# Nanobody Changes Against a Bacterial Response Regulator

The target is a two-component DNA-binding response regulator from Bacteria; the sequence shown may be one domain of it. The binder is a nanobody of 123 residues.

Target sequence: MSGEKILLVDDEKDILEYFGKALKREGFRVLTAENGEDSLVLAKRELPDLIVLDVIMQGMDGGEVAQILRETKETVNIPVIFLSAAVQENNEGIVKRYMYIAKVTPIVQIIAKIKEILRNGRVNG

Starting nanobody sequence: QVQLQESGGGLVQAGGSLRLSCAASGRTDSLGWIGWFRQAPGKEREFVTAIVWGGDITNYADSVKGRFTISRDNAKNTAYLQMNSLKPEDTAVYYCAGVLGLTLRRPSDAHYWGQGTQVTVSS

Modelled complex:
């Protein structure tokens, strides 16, 4: 796991800074985007290994971003995790082919799930 | 398990200053953010400010920027809210809150709450 590249997408700058620093401490390379349009540009250009995507954003929301990623040849296979303020910890799981995690989930658990997804993809790929 | 206890509330004249403390106990190493919400009579509890427990990243509500400062002393397991240039509209019960995750912006984000301390700003 030599520095997998994570794209964090959230319109709240303090979350990007806090979570970005935590992921960097874990050895990840981190890209950040504050809106959906910029996230799509970065995803296509940088081809991250995983995208962490806020569900509710101003303008283009997370659902729209995910749909476009799936419709774009270069990014269709990049795993996406949704972070949502609307999902409670006990309602996390897979909804319409995407993993949803509550933003209030302890950060160590969020990071563990990211590592799990990346490990499973490498083993199978 | 984290317990939070506020102190330092009281009556102060407009333009004055007050410092609130929030003592944390229990598994405080698991906190992500600690911060303050407030509730005026007849209003919903609203976000005031928060700080990352293990760092210096802060967030402030627009209504308090430049007047309030949040800080922490992890050796004492305490967060502080320095309130300067107080206005009558700052009158509220102030609640310390904590979360284990990425964000502390809404009351529903909080995993832990203190009991509240009254701040009253007279004109």
């Amino acid at each position: 796991m030599s520095g997998e590249k994570i794209l964090l997408v959230d319109d709240e700058k303090d979350i990007l800074e806090y979570f970005g620093k935590a992921l960097k401490r874990e050895g990840f390379r981190v890209l950040t985007a504050e809106n959906g349009e910029d996230s799509l540009v970065l995803a296509k250009r940088e081809l991250p290994d995983l995208i962490v995507l806020d569900v509710i954003m101003q303008g283009m929301d997370g659902g729209e971003v995910a749909q476009i990623l799936r419709e774009t040849k270069e990014t269709v296979n990049i795993p996406v995790i949704f972070l949502s303020a609307a999902v409670q910890e006990n309602n996390e799981g897979i909804v319409k082919r995407y993993m949803y995690i509550a933003k209030v989930t302890p950060i160590v658990q969020i990071i563990a799930k990211i590592k799990e997804i990346l490990r499973n993809g490498r083993v199978n790929g | 398990q984290v317990q939070l206890q506020e102190s330092g509330g009281g009556l102060v004249q407009a333009g004055g200053s007050l410092r609130l403390s929030c003592a944390a106990s229990g598994r405080t190493d698991s906190l992500g953010w600690i911060g303050w919400f407030r509730q005026a009579p007849g209003k919903e509890r609203e976000f005031v400010t928060a700080i990352v427990w293990g760092g210096d990243i802060t967030n402030y509500a627009d209504s308090v920027k430049g007047r309030f400062t949040i800080s922490r002393d992890n050796a004492k397991n305490t967060a502080y809210l320095q309130m300067n240039s107080l206005k009558p509209e700052d009158t509220a019960v102030y609640y310390c809150a904590g979360v284990l995750g990425l964000t502390l912006r809404r009351p529903s984000d909080a995993h832990y709450w203190g009991q509240g301390t009254q701040v009253t700003v007279s004109s």

Structures and outcomes here are all computed by a prediction model, and none has been tested in the laboratory.

## The site and the starting interface

Residues are numbered sequentially along each chain, not by an antibody scheme. The target surface combines a helix carrying Asp14, Ile15, Glu17, Tyr18, Phe19, Lys21 and Arg25 with nearby loops, notably Lys103 to Pro106, which lead into a helix containing Ile107 and Ile110. It offers acidic, basic and greasy patches close together.

In the starting nanobody, Trp33 (CDR1) lies against target Asp14 and Tyr18. From CDR2, Val52 touches Tyr18, Ile57 covers Asp14, Glu17 and Tyr18, and Asn59 hydrogen-bonds to Asp14. CDR3 does most of the work. Leu102 sits among Tyr18, Phe19, Ile107 and Ile110, and backbone hydrogen bonds join Leu100 to Ile107 and Leu102 to Lys103. Arg105 forms a salt bridge with Asp14, the Arg106 side chain bonds to the backbone of Ala85, and His111 bonds to Glu89. This design is the first baseline.

## W33F/N59T/R105Q

This variant changes one residue in each CDR and is predicted to bind far more weakly, so the baseline stays. All three original residues meet target Asp14: Trp33 by contact, Asn59 by hydrogen bond, Arg105 by salt bridge. The variant has no reliable modelled placement, so its new contacts cannot be read. Neutral Gln105 cannot form the salt bridge, a plausible contributor, but the three changes are not separated.

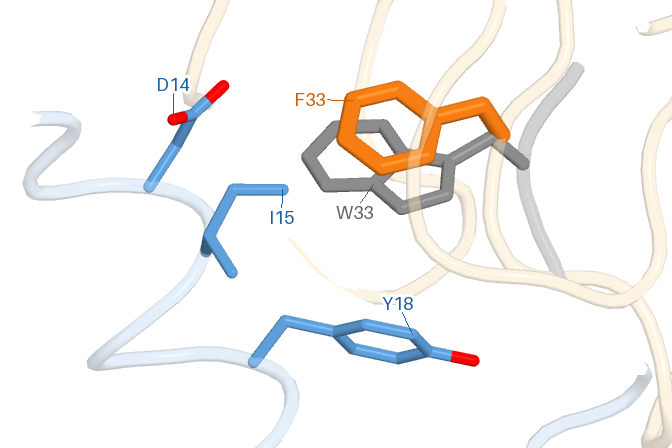
Close-up of W33F with target residues Asp14, Ile15 and Tyr18 in blue, the old side chain in gray and the new one in orange. Dashes in these pictures mark polar contacts in a single prediction; the text goes by what most predictions agree on, which may be fewer bonds.

## L100E/T103I

These two CDR3 changes are predicted to be neutral, and the baseline is kept. Glu100 retains the contact with target Pro106 and the backbone hydrogen bond with Ile107. Thr103 touches only Lys103, whereas Ile103 also reaches Ile15 and Ala85. His111 now bonds through its side chain to the backbone of Val104. The contacts do not show why this wider greasy contact brings no predicted gain.

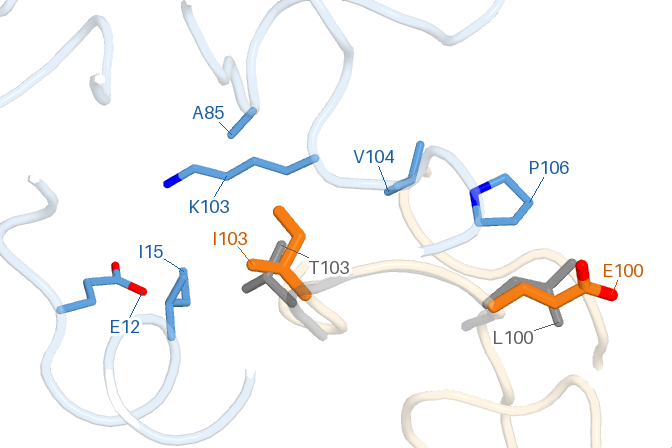
Close-up of L100E and T103I with target residues including Ile15, Ala85, Lys103 and Pro106.

## G101H/R105H/R106V

With three CDR3 changes, this variant is a far poorer predicted binder and is set aside. In the baseline, Gly101 lies lightly against Tyr18 and the 103–107 stretch, Arg105 pairs with Asp14, and Arg106 bonds to the backbone of Ala85. None of these contacts can be traced in the variant, which lacks a dependable pose. One possible reason is the bulk of His101 where glycine has no side chain, though either arginine change could also matter.

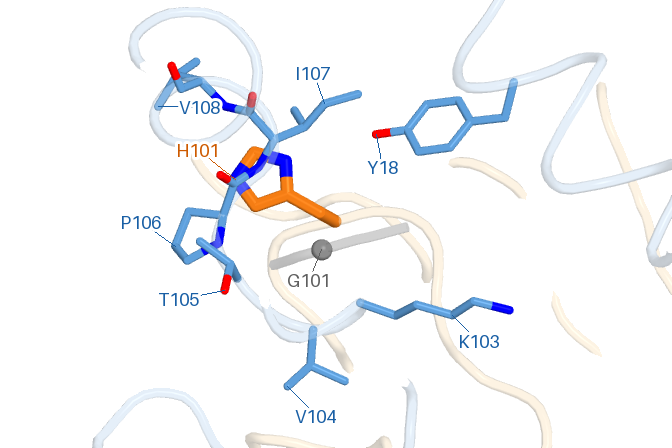
Close-up of G101H, laid onto the earlier design's pose, with target residues Tyr18 and Lys103 to Val108.

## N59V/L102I/D109Y

Computed binding goes up for this variant, and all three changes enter the new baseline. Val59 still touches target Asp14 but gives up the hydrogen bond. Ile102 keeps its backbone bond to Lys103 and its contacts with Tyr18, Phe19 and Ile107, adds Ile15 and loses Ile110. Tyr109 reaches Ala85 as well as Val104, and the His111 side chain bonds to the backbone of Val104. The added greasy and aromatic contact may outweigh the lost bond, but the changes are not tested singly.

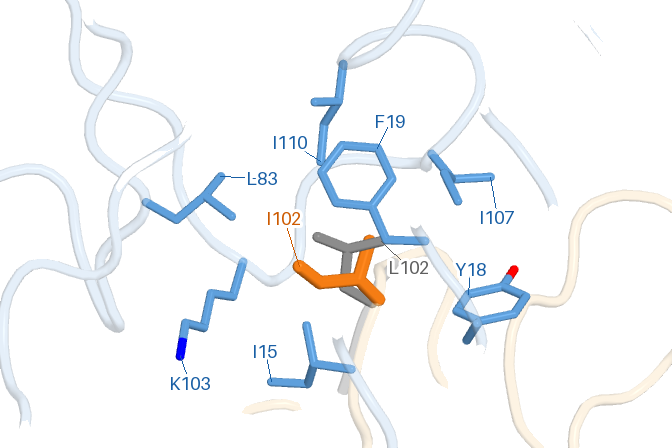
Close-up of L102I with target residues including Ile15, Tyr18, Phe19, Lys103 and Ile107.

## G101P/S108N/Y109L

Predicted affinity falls sharply here, and the baseline is unchanged. Gly101 and Ser108 make only light contact with the target, the latter at Val104, while Tyr109 covers Ala85 and Val104. The model finds no trustworthy arrangement for the variant. Proline restricts the backbone far more than glycine does, which may disturb the loop, but the companion changes prevent a firm assignment.

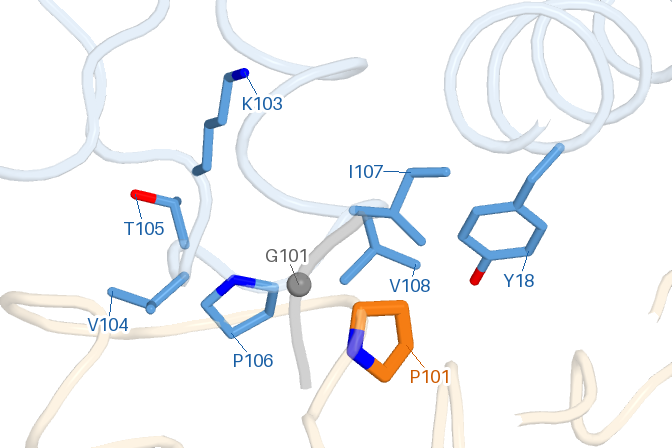
Close-up of G101P, laid onto the earlier design's pose, with target residues Tyr18 and Lys103 to Val108.

## L100D/I102L/H111Q

This variant is predicted to be strongly harmful and is not carried forward. Leu100 meets target Pro106, Ile102 fills the greasy pocket around Tyr18 and Phe19, and His111 bonds to the backbone of Val104; the variant's own contacts are unresolved. Leu102 is present in the starting design, so it is not incompatible in itself. Asp100 is shorter than the Glu100 tolerated earlier and may cover Pro106 less well, but this remains unproven.

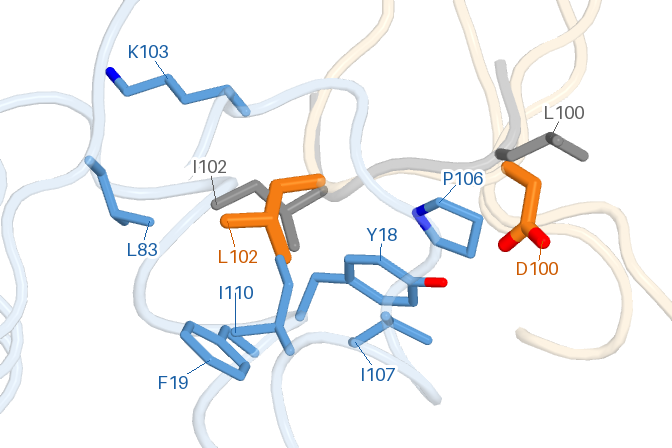
Close-up of I102L and L100D with target residues including Tyr18, Phe19, Lys103, Pro106 and Ile107.

## L100A/G101N/Y109T

Three neighbouring CDR3 changes make a much poorer predicted binder, leaving the baseline in place. Leu100 and Tyr109 provide contact with target Pro106 and with Ala85 and Val104, respectively, while Gly101 sits close to the loop between them. No new contacts can be assigned with confidence. Ala100 and Thr109 are both smaller than the residues they replace, so lost coverage is a reasonable inference, alongside the unseparated effect of Asn101.

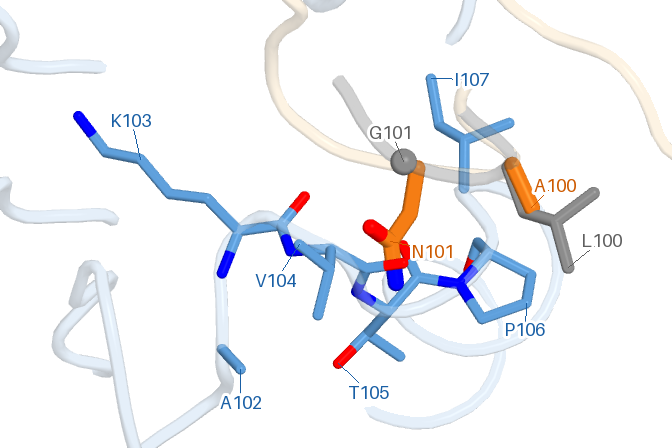
Close-up of G101N and L100A, laid onto the earlier design's pose, with target residues Ala102 to Ile107.

## R105K/Y109T

This pair is predicted to bind far more weakly than the baseline, which stands. Arg105 now forms salt bridges with both Glu12 and Asp14 of the target, and Tyr109 lies on Ala85 and Val104. The variant's placement is too uncertain to show what replaces them. Lys105 keeps the positive charge, so loss of charge cannot be the explanation, and the contacts do not account for the size of the fall.

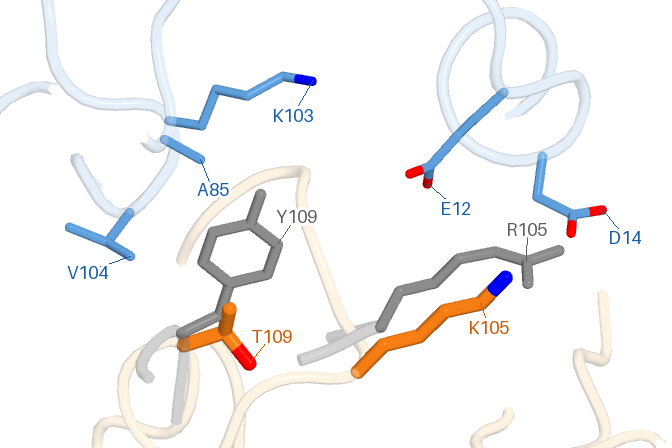
Close-up of Y109T and R105K with target residues Glu12, Asp14, Ala85, Lys103 and Val104.

## G54F/I102L/H111K

Computed binding goes down steeply for this variant, and none of its changes is kept. Gly54 has no steady target contact, Ile102 is buried against Ile15, Tyr18 and Phe19, and His111 bonds to the backbone of Val104. The model does not settle on a pose after the changes. Leu102 works in the starting design, so it is unlikely to explain the result alone; the contacts do not separate Phe54 from Lys111.

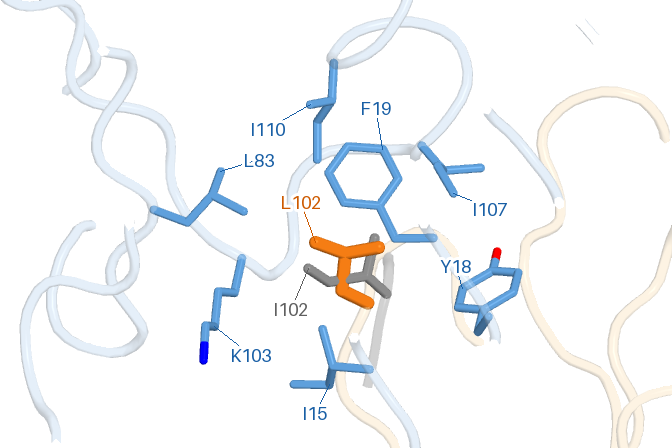
Close-up of I102L with target residues including Ile15, Tyr18, Phe19, Lys103 and Ile107.

## L100D/G101Y

These adjacent changes are predicted to be severely harmful, so the baseline remains. Leu100 contacts target Pro106 and shares a backbone hydrogen bond with Ile107; Gly101 runs close to Tyr18 and the 103–107 stretch. Neither relationship can be confirmed in the variant. The large Tyr101 side chain may crowd this tight passage, but Asp100 could contribute too.

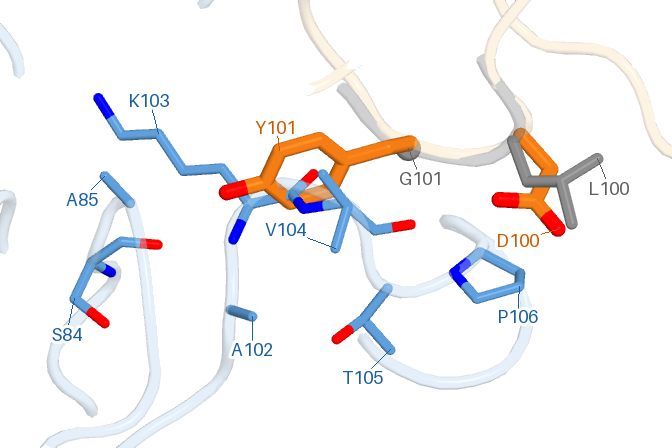
Close-up of G101Y and L100D, laid onto the earlier design's pose, with target residues including Ala85 and Lys103 to Pro106.

## G32P/V99L/Y109F

This variant is a far poorer predicted binder, and the baseline carries on. Gly32 only grazes target Tyr18, Val99 has no lasting contact in this baseline, and Tyr109 meets Ala85 and Val104. The new interface is not reliably modelled. Phe109 preserves the aromatic ring, so the backbone restriction imposed by Pro32 is a possible alternative cause, not a demonstrated one.

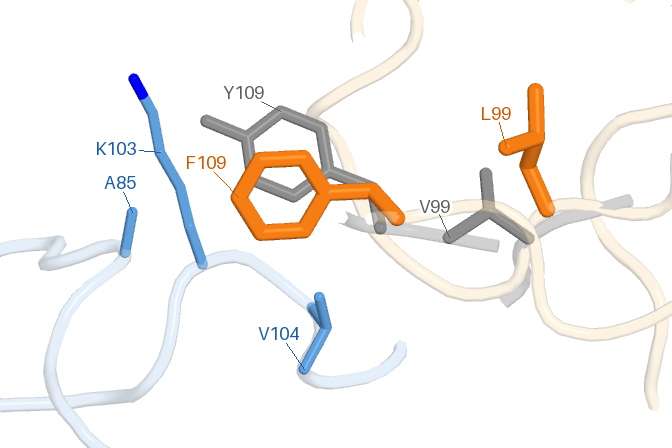
Close-up of Y109F and V99L with target residues Ala85, Lys103 and Val104.

## G32K/I57L/G101D

Predicted affinity falls by a large margin, and these changes are dropped. Gly32 lies near target Tyr18, Ile57 covers Glu17 and Tyr18, and Gly101 follows the 103–107 stretch. The variant gives no clear view of replacement contacts. Both glycines gain side chains in close quarters, so crowding is plausible, but the effect of Leu57 is not isolated.

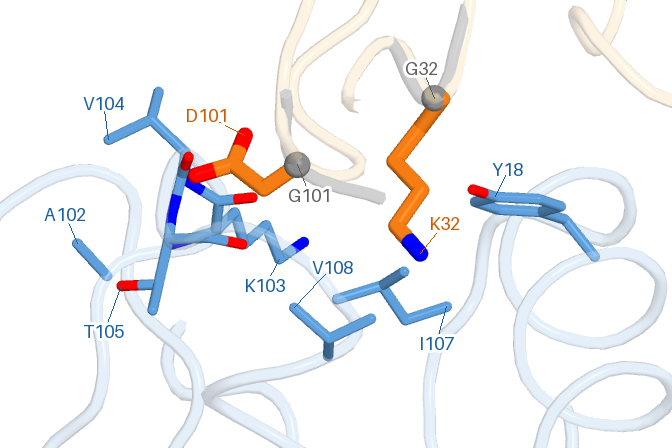
Close-up of G101D and G32K, laid onto the earlier design's pose, with target residues including Tyr18, Lys103, Val104 and Ile107.

## I102V/T103R

This variant is predicted to bind much more weakly and does not replace the baseline. Ile102 nestles among Ile15, Tyr18, Phe19, Lys103 and Ile107 of the target, while Thr103 touches Ile15 and Lys103. Their replacements have no dependable position. Arg103 would bring positive charge towards target Lys103, so repulsion may contribute, as may the smaller Val102.

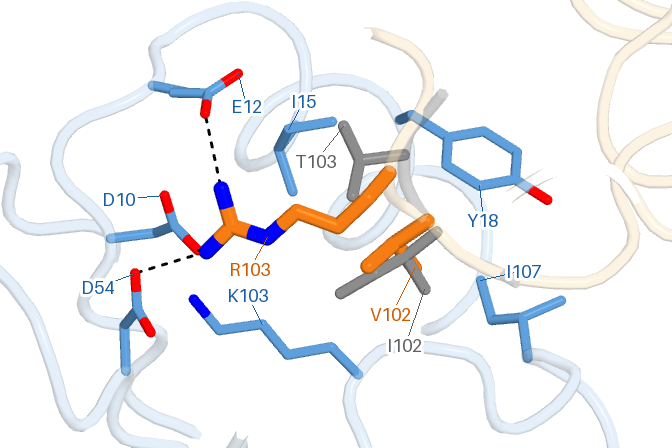
Close-up of I102V and T103R with target residues including Ile15, Tyr18, Lys103 and Ile107.

## G55E/Y109D

The pair is predicted to be helpful, and both changes join the baseline. Gly55 has no steady contact; Glu55 forms salt bridges with target Lys21 and Arg25. Asp109 keeps Val104 but loses Ala85, restoring the starting residue. Ile57 regains contact with Asp14, Arg106 again bonds to the backbone of Ala85, and Thr103 loses Ile15. The new opposite-charge pairing is a likely source of the gain, although Y109D is not tested apart from it.

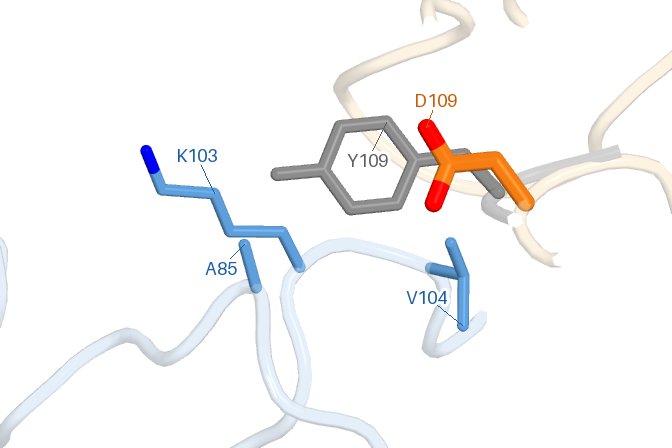
Close-up of Y109D with target residues Ala85, Lys103 and Val104.

## V52T/G101I/R105K

This variant is predicted to be strongly harmful, and the baseline is retained. Val52 rests on target Tyr18, Gly101 shares a backbone hydrogen bond with Val104, and Arg105 pairs with Glu12 and Asp14. The altered interface cannot be read reliably. Ile101 adds bulk beside the target loop, a possible cause, but the other two changes may also weaken predicted binding.

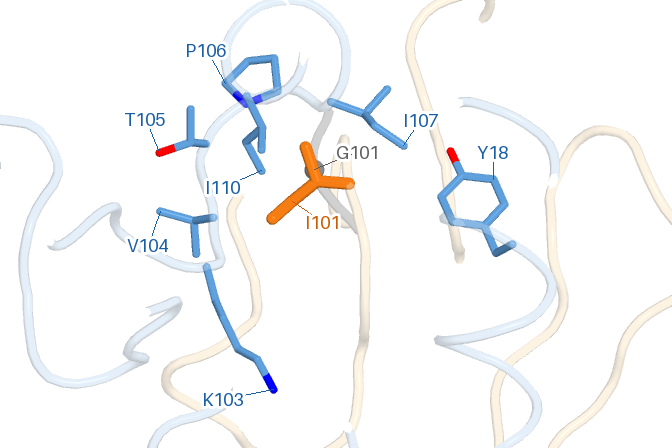
Close-up of G101I with target residues including Tyr18, Lys103, Val104, Pro106 and Ile107.

## G54D/L100E/T103I

Computed binding goes up for this variant, and all three changes are carried forward. Asp54 comes near target Tyr18 and Arg25, Glu100 preserves the Pro106 contact and Ile107 backbone bond, and Ile103 adds Ile15 to the Lys103 contact. The backbone bond between Gly101 and Val104 is lost. Added greasy contact from Ile103 may help, but L100E/T103I is neutral in the starting design; whether Asp54 or the altered surroundings makes the difference is unresolved.

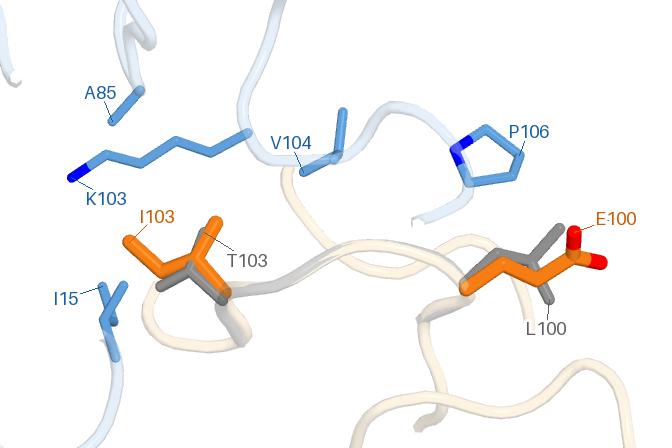
Close-up of L100E and T103I with target residues Ile15, Ala85, Lys103, Val104 and Pro106.

## The final design

The last variant is the overall best, and is predicted to bind far more tightly than the starting nanobody. It carries G54D, G55E, N59V, L100E, L102I and T103I; position 109 is back to Asp.

Final nanobody sequence: QVQLQESGGGLVQAGGSLRLSCAASGRTDSLGWIGWFRQAPGKEREFVTAIVWDEDITVYADSVKGRFTISRDNAKNTAYLQMNSLKPEDTAVYYCAGVEGIILRRPSDAHYWGQGTQVTVSS

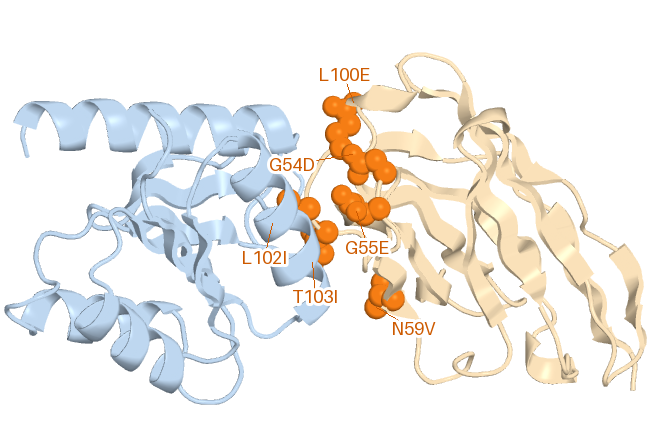
The whole final complex, with the target in pale blue, the nanobody in pale orange and the side chains that differ from the start as orange spheres.

## What this target wants from a binder

The predictions favor a greasy CDR3 centre. Position 102 suits Ile against Ile15, Tyr18, Phe19 and Ile107; Leu also serves in the starting design, while Val appears only in a failed pair. Ile103 extends this surface, whereas Arg103 is best avoided near Lys103, with the caution that it is tested alongside Val102. Trp33, Val52 and Ile57 supply further contact around Tyr18.

Charge should match the target patch. Acidic Glu55 suits Lys21 and Arg25, and Arg105 suits Glu12 and Asp14. Gln, His and Lys at 105 all occur in failed combinations, so keeping Arg is prudent, not proven essential. Position 100 accepts Leu or Glu beside Pro106; Asp and Ala accompany poor outcomes. Position 109 accepts Asp or Tyr, and His111 is worth keeping for its side-chain bond to the backbone of Val104.

Gly101 deserves the most caution: His, Pro, Asn, Tyr, Asp and Ile all coincide with large predicted losses, though never as single changes. The safest reading is to leave that tight position as glycine and build affinity, as predicted, through greasy contact at 102 and 103 and acidic contact at 55.